# A nanobody against an EIIA component from Brachyspira

Let's start with a histidine. It sits in a loop of our target, the ascorbate-specific PTS system EIIA component from Brachyspira, offering a polar ring right beside a patch of methionine and leucine. Our binder, a nanobody, has to accommodate both kinds of chemistry.

Here is the target: MLKELIRNKIDIVDSVDNWEEAIKKGAELLIENKCIEPRYVDNIIKNIKESGPYIVLGDGMAMSHARPEDGVIKNGITLLKIKNGVDFDEKNKIFLLFTLAAENNDNHQELMEEIADLLNESEKIKRIMYDELTDLEIYDIILQ

And here is the starting nanobody: EVQLVESGGGLVQAGGSLRLSCVASGIDIKSDLMAWYRQPPGNERDWVATIFVYLIHYADSVKGRFTVSRDNAKNTLYLQMNSLEPEDTATYYCWDDDNGIWGQGTLVTVSS

The two are predicted to dock like this:
């Protein structure tokens, strides 16, 4: 599921102004591909403001998401690499931001498990995070 | 029908240990993104730890003292708290992100 959904869904930027802009930027390809309604992004930002930065996974990574009923049209995932990082709080600077849209809880759990498997491959993640790579090179690493 | 119920809180001396439980009913928490939070008296709710499938991340203030685990057969998330300090005094909440629900909390009081 992950490998097919993330095709042509990888973006690289030098910087973003703040974490809200990171969330918006990370979701652009999902909106363009009609995977989510714009209100999905609003709901993610609202959830973080209300519940804190629960999307932070540690080690410079975060997974932006909301619930299927909050604006998902079809399954989708993006990866936004922010070369200079963005602060989500005083202790959490994020360089890799996944944005996840799942049509239902079963698809959500499957994508979560595949992302966890990817994140557990430390050498792949180090290459994606620290090497000077194009979006296609990042995609090739995820496929390996 | 769908709920998370925390238990295991209580009064403990500094240096002591407690194990909190968060039992889920009406939902299956296998592989869910879940978290422990705590709210000290008169303060905002603070993040403690997140479990993302089998990957676990801790707040710096509890790293090395607290351990999260999940027992899928019992549909239960645990927080083992060791080397407790008075600053750990709070109401502890579990959160299931996949289902968007909070537990009602369990109070932990650490006395000196």
């Amino acid at each position: 599921m992950l490998k097919e959904l993330i095709r042509n869904k990888i973006d690289i930027v030098d910087s973003v102004d703040n974490w809200e802009e990171a969330i918006k930027k990370g979701a652009e390809l999902l909106i363009e591909n009609k995977c989510i309604e714009p209100r999905y992004v609003d709901n993610i930002i609202k959830n973080i403001k209300e519940s804190g930065p629960y999307i932070v996974l540690g080690d410079g990574m975060a997974m932006s998401h909301a619930r299927p009923e909050d604006g998902v049209i079809k399954n989708g995932i993006t990866l936004l690499k922010i070369k200079n990082g963005v602060d989500f709080d005083e202790k959490n600077k994020i360089f890799l931001l996944f944005t996840l849209a799942a049509e239902n809880n079963d698809n959500h759990q499957e994508l979560m498990e595949e992302i966890a498997d990817l994140l557990n491959e430390s050498e792949k993640i180090k290459r994606i995070m620290y090497d000077e790579l194009t979006d296609l090179e990042i995609y090739d690493i995820i496929l390996q | 029908e769908v709920q998370l119920v925390e238990s295991g809180g209580g009064l403990v001396q500094a240096g002591g240990s407690l194990r909190l439980s968060c039992v889920a009913s009406g939902i299956d928490i296998k592989s869910d993104l879940m978290a422990w939070y705590r709210q000290p008296p008169g303060n905002e709710r603070d993040w403690v730890a997140t479990i993302f499938v089998y990957l676990i991340h801790y707040a710096d203030s509890v790293k090395g003292r607290f351990t999260v685990s999940r027992d899928n057969a019992k549909n239960t998330l645990y927080l083992q708290m060791n080397s407790l300090e008075p600053e750990d005094t709070a109401t502890y909440y579990c959160w299931d992100d996949d289902n968007g629900i909070w537990g009602q909390g369990t109070l932990v009081t650490v006395s000196s």

Every structure and binding effect I describe is computed, and none has been checked by experiment. Numbering runs sequentially along each chain, without an antibody scheme.

That histidine is the target's His65, and it hydrogen-bonds to the binder's Asp97 in CDR3. Nearby, CDR2 lies against the target helix running from Met112 to Asn120 and reaches the loop around target Leu57. Each mutant is made from the best design so far, which I call the template, and compared with it.

## CDR1 and CDR2 at the helix

We begin with isoleucine in place of the binder's Leu33, in CDR1. The predicted effect on binding is neutral. Leucine rests against target Met112, and isoleucine keeps that contact while also reaching target Leu57. New contacts appear in CDR2 too, yet they bring no clear benefit. Either hydrophobic shape seems to serve, and we keep leucine.

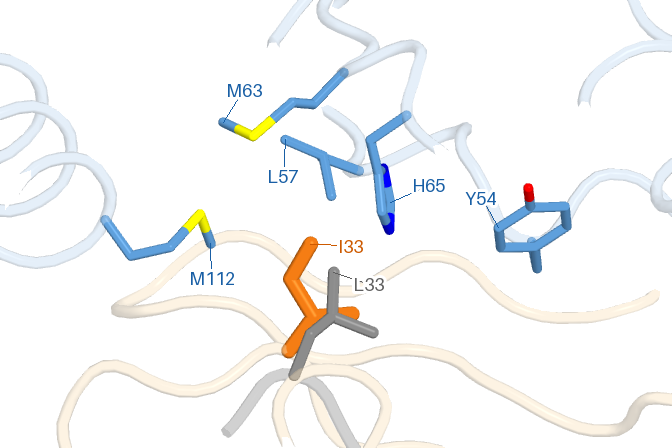
Isoleucine in place of binder Leu33 near target Leu57 and Met112, with the old side chain gray, the new one orange and target residues blue. Only one of the repeated predictions is pictured each time, with dashes for its possible hydrogen bonds; the text follows the consensus of the predictions, so the two can differ.

Next come isoleucine in place of Val53, in CDR2, and serine in place of Asp97. Predicted affinity matches the template's. Isoleucine stays against the target's Glu113 and Ala116 but gives up Met112. Serine lies less closely against target His65, though it preserves the hydrogen bond and the contact with target Tyr54. A hydroxyl can apparently stand in for the carboxylate here. The template is unchanged.

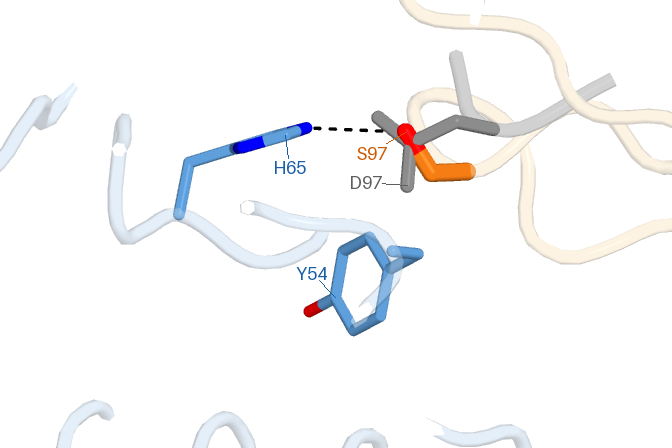
Serine in place of binder Asp97, with target Tyr54 and His65.

Now take tryptophan in place of Phe52, in CDR2, with glutamate in place of Asp98, in CDR3. My read of the prediction is a probable loss in affinity. Phenylalanine occupies a hydrophobic pocket formed by target Leu57, Met63, Met112, Ile115 and Ala116. Tryptophan touches all of these and adds Leu119. Glutamate keeps the hydrogen bond to target His108 but loses the backbone bond to target Arg67. Crowding or that missing bond could be responsible; we can't separate them, and we keep neither replacement.

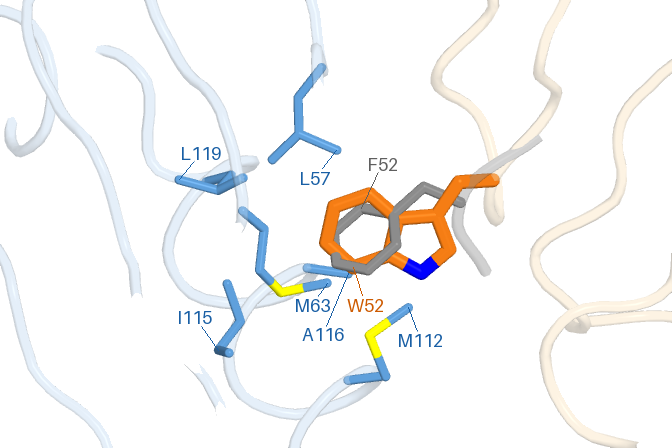
Tryptophan in place of binder Phe52, among target Leu57, Met63, Met112, Ile115, Ala116 and Leu119.

The bottom line on histidine in place of Phe52, on its own, is much poorer predicted binding. The mutant can't be placed reliably on the target, so there are no new contacts to inspect. Histidine is also a flat ring, but its nitrogens need water or hydrogen-bond partners, and I infer that this greasy pocket offers too little of either. Phenylalanine stays.

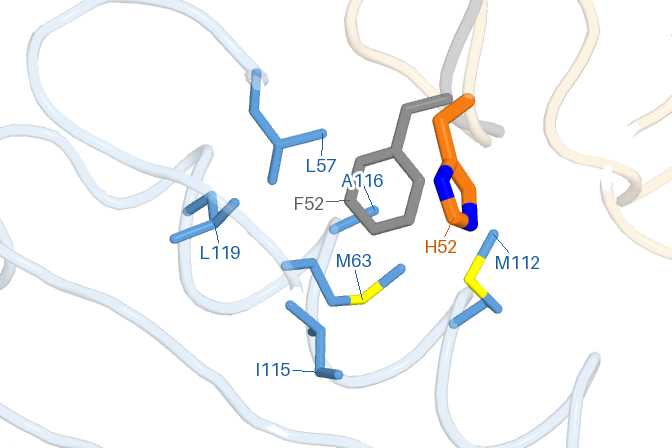
Histidine in place of binder Phe52, laid onto the earlier design's pose, with target Leu57, Met63, Met112 and Ile115.

If we put proline in place of Leu55, also in CDR2, the template is expected to be by far the better binder. Leucine leans on target Ala116 and Asn120, whereas the proline mutant has no trustworthy bound arrangement. Proline shortens the side chain's reach, removes a backbone NH and restricts the backbone, so it may distort the loop that also carries Phe52.

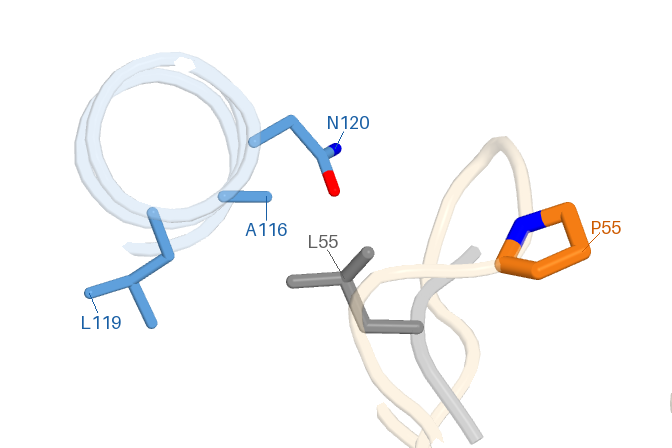
Proline in place of binder Leu55, with target Ala116, Leu119 and Asn120.

According to the prediction, the mutant with alanine in place of Leu33 and serine in place of Leu55 binds worse than the template. Alanine only grazes target Met112, while serine leaves target Ala116 and just brushes Asn120. Both replacements remove hydrophobic surface, a plausible reason for the loss, though we can't divide the blame. Both leucines stay.

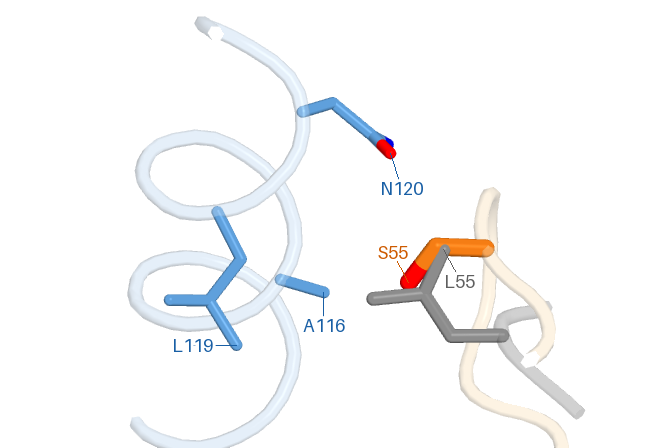
Serine in place of binder Leu55, with target Ala116, Leu119 and Asn120.

With phenylalanine in place of Leu55, the computed effect on binding is neutral. The ring trades the target's Ala116 and Asn120 for Met61 and Leu119, while the binder's Phe52 loses touch with target Ile115. It looks like an even exchange of one hydrophobic fit for another, and the template stands.

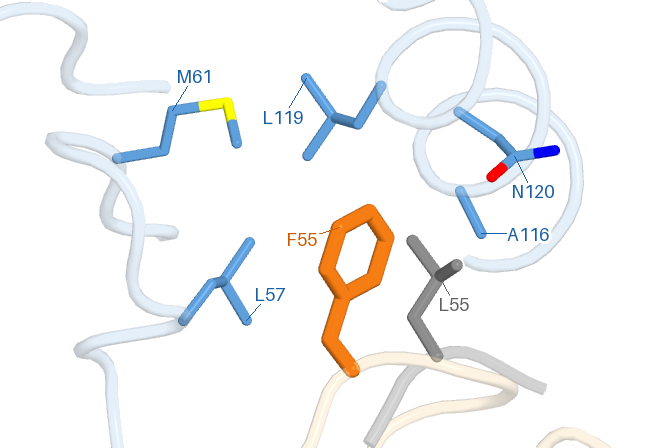
Phenylalanine in place of binder Leu55, with target Met61, Ala116, Leu119 and Asn120.

Then we have threonine in place of Leu55, with glutamine in place of Asn99 in CDR3. Predicted affinity decreases relative to the template. Threonine makes no lasting contact with the target. Position 99 is marginal either way: asparagine skims target Arg67 and Asn105, and glutamine only Arg67. Neither replacement is isolated or kept, but the series suggests that position 55 prefers a sizeable hydrophobic side chain.

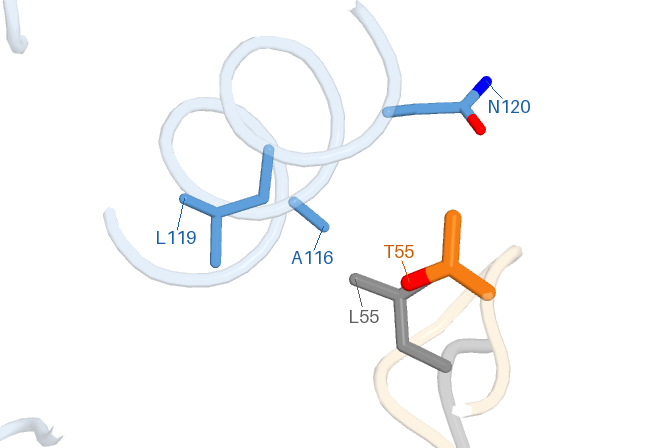
Threonine in place of binder Leu55, with target Ala116, Leu119 and Asn120.

What about arginine in place of Lys30, in CDR1, with leucine in place of Phe52? I read the prediction as probably no real difference. Neither basic residue engages the target consistently. Leucine retains target Met112 and Ala116 but no longer reaches Leu57, Met63 or Ile115, and the contacts don't explain why that costs so little. Set beside histidine, it suggests that being nonpolar matters more here than being aromatic. We stay with the template.

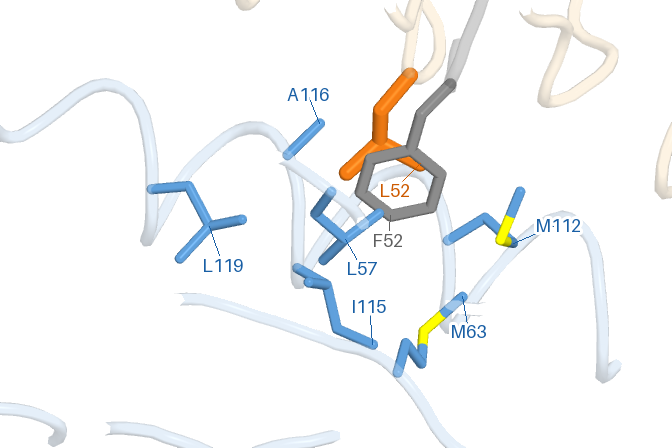
Leucine in place of binder Phe52, with target Leu57, Met63, Met112, Ile115 and Ala116.

## CDR2 along the target's loop

For threonine in place of the binder's Ile56, the bottom line is improved predicted binding. Isoleucine has no stable contact with the target; with threonine, the backbone at this position hydrogen-bonds to the backbone of target Leu57. Next door, the binder's His57 shifts off the side chain of target Leu57, meets Pro53 and bonds to the backbone of Val56. In the framework, binder Tyr37 settles against target Ser51.

Threonine's side chain doesn't make the new bond, so it may help CDR2 lie along the target's loop. That backbone bond also appears in the Ile33 mutant without a gain, so it is unlikely to be the whole explanation. The Thr56 mutant becomes our template.

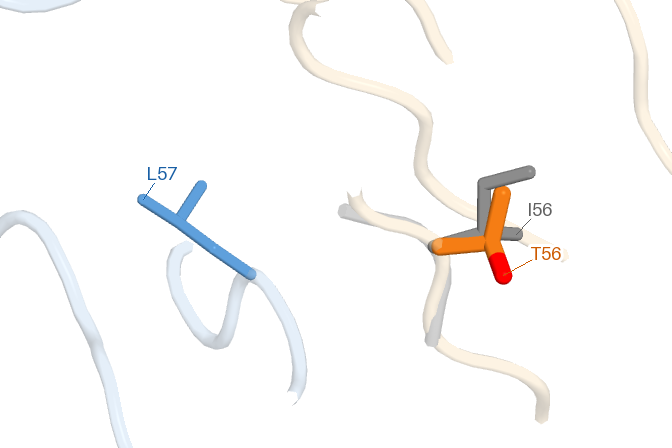
Threonine in place of binder Ile56 beside target Leu57, with the old binder laid onto the new pose.

If asparagine goes in place of both the binder's Tyr54 and its His57, we expect the new template to be matched. Tyrosine hydrogen-bonds to the backbone of target Leu119, whereas Asn54 only glances off target Asn120. Asn57 preserves the contact and backbone bond with target Val56, but loses histidine's contact with target Pro53 and its bonds to Asp89 and Asn92. Those interactions seem dispensable in this combination, which we don't carry forward.

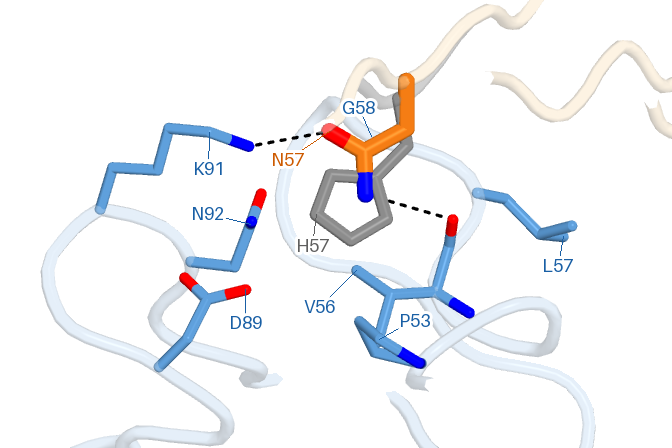
Asparagine in place of binder His57, with target Pro53, Val56, Asp89 and Asn92.

Now pair asparagine in place of His57 with asparagine in place of Asp98. The prediction has this mutant binding better than the template. Asn57 again holds target Val56 and lets go of Pro53 and Asp89, but here it keeps the bond to target Asn92. Asn98 lies against target His108 and Met112, as aspartate does, and adds a hydrogen bond to Gln109 and a backbone bond to Arg67. Elsewhere, binder Asp32 bonds to target Gln109, and binder Asp60 meets target Lys91.

A neutral amide can both donate and accept hydrogen bonds, and may sit more comfortably beside methionine than a charge does. Still, the credit belongs to the pair, and both enter the template.

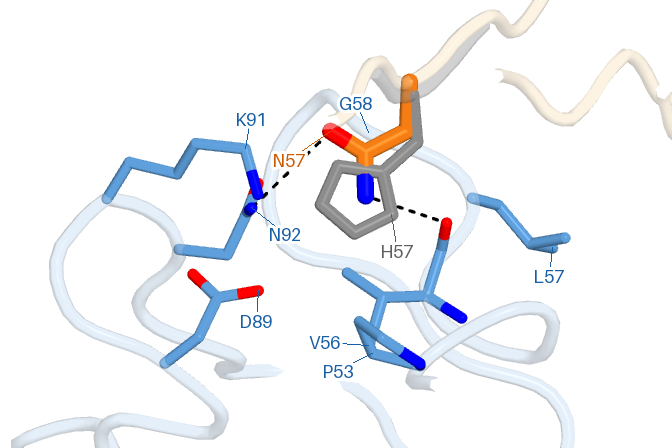
Asparagine in place of binder His57, with target Val56, Asp89, Lys91 and Asn92.

## CDR3 beside the target's Arg67

With aspartate in place of the binder's Gly100, the predicted effect on binding is positive. Glycine scarcely reaches target Arg67, while aspartate lies against it. Binder Asp97 also gains a hydrogen bond to target His108, although binder Asp60 loses target Lys91. A negative side chain beside a positive arginine is a sensible explanation, but I am inferring that attraction from proximity. Asp100 joins the template.

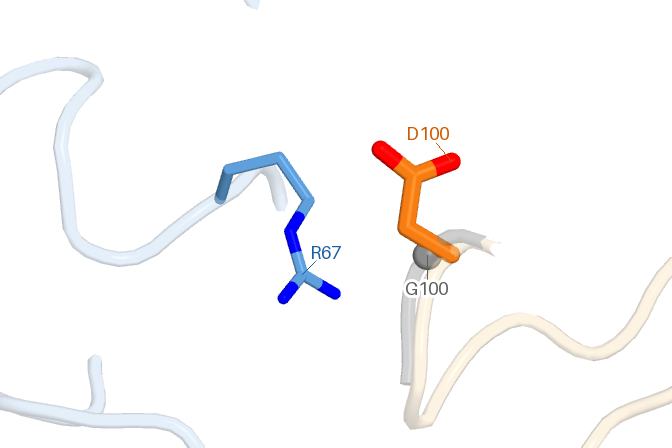
Aspartate in place of binder Gly100, with target Arg67.

## CDR1 and CDR2 at the rim

We return to CDR1 with asparagine in place of Asp28. Computed affinity is level with the template's. Aspartate makes no persistent contact, and asparagine has only a fleeting one with target Gln109. This position is probably too peripheral for its charge to matter, so we leave it alone.

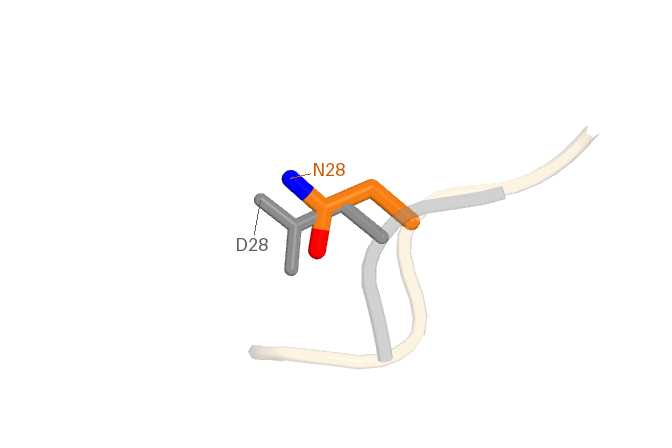
Asparagine in place of binder Asp28, with no target residue close enough to be drawn.

On alanine in place of the binder's Val53, with asparagine in place of its Tyr54, my read is probably no real change in predicted affinity. Alanine reaches target Ala116 just as valine does. Asn54 swaps tyrosine's contact and hydrogen bond with target Leu119 for a contact and backbone bond with Asn120, while binder Leu33 slips off target Leu57. This edge seems to tolerate smaller residues, but the template stands.

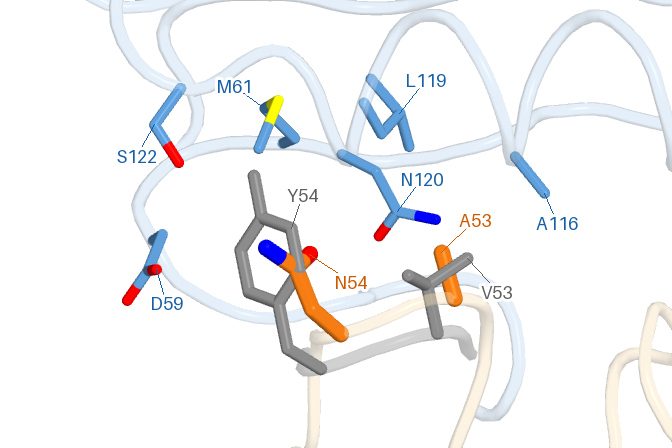
Alanine in place of binder Val53 and asparagine in place of binder Tyr54, with target Ala116, Leu119 and Asn120.

Take tyrosine in place of Ser31, in CDR1, with alanine in place of Val53. The bottom line is that modelled binding is unaffected. Tyrosine keeps serine's contact with target Glu113 and extends to Ala116, which Ala53 also touches. Binder Leu33 again loses target Leu57. The larger ring brings no evident advantage in this pairing, and we keep neither replacement.

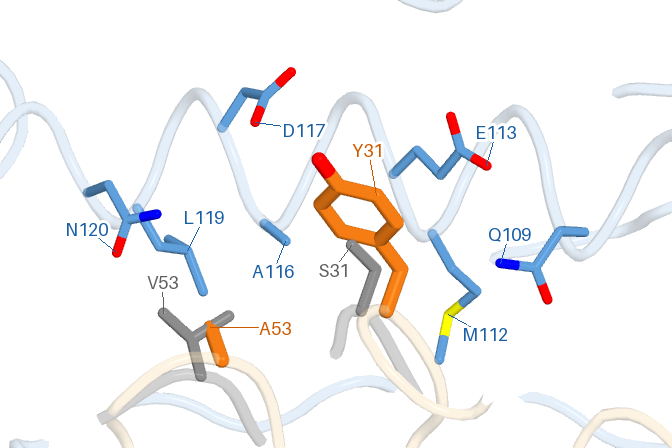
Tyrosine in place of binder Ser31 and alanine in place of binder Val53, with target Glu113 and Ala116.

## The whole interface

The best design carries Thr56, Asn57, Asn98 and Asp100. It is predicted to bind far better than the starting nanobody, with a confidently modelled interface.

Here is its sequence: EVQLVESGGGLVQAGGSLRLSCVASGIDIKSDLMAWYRQPPGNERDWVATIFVYLTNYADSVKGRFTVSRDNAKNTLYLQMNSLEPEDTATYYCWDDNNDIWGQGTLVTVSS

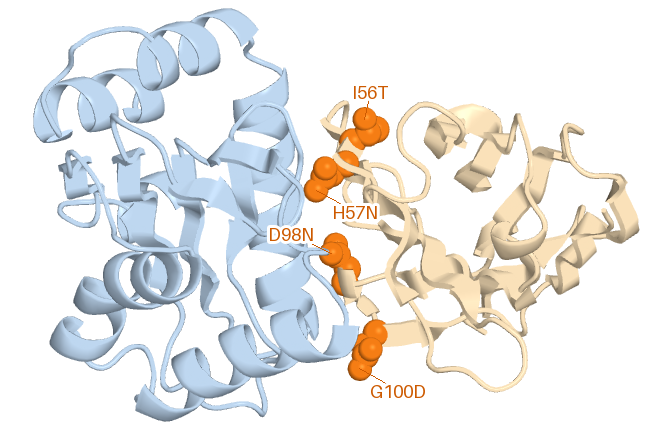
The whole final complex, with the target pale blue, the binder pale orange and the side chains that differ from the start as orange spheres.

So what does this target want? The predictions favor a hydrophobic core, with phenylalanine or perhaps leucine at binder position 52, in the pocket around target Met112 and Ala116. They favor leucine or isoleucine at 33, and leucine or phenylalanine at 55; in the final model, Leu55 rests against target Leu57, Asp59 and Met61. The framework's Tyr37, Trp47 and Thr50, along with CDR3's Trp95, cover the target loop from Ser51 to Tyr54.

Around that core, they favor compact polar residues: Thr56 and Asn57 along the backbone of target Val56 and Leu57, a hydrogen-bond partner at 97 for target His65, Asn98 against target His108, and Asp100 beside target Arg67. The two asparagines are supported only as a pair. Binder positions 28, 30, 31, 53 and 54 look tolerant of the replacements tried, and the like charges of binder Asp60 and target Glu90 remain close together, an untested concern.

Above all, the predictions argue against histidine at 52 and proline at 55. Less certainly, since these come with other replacements, they discourage tryptophan at 52, glutamate at 98, alanine at 33 and small polar side chains at 55.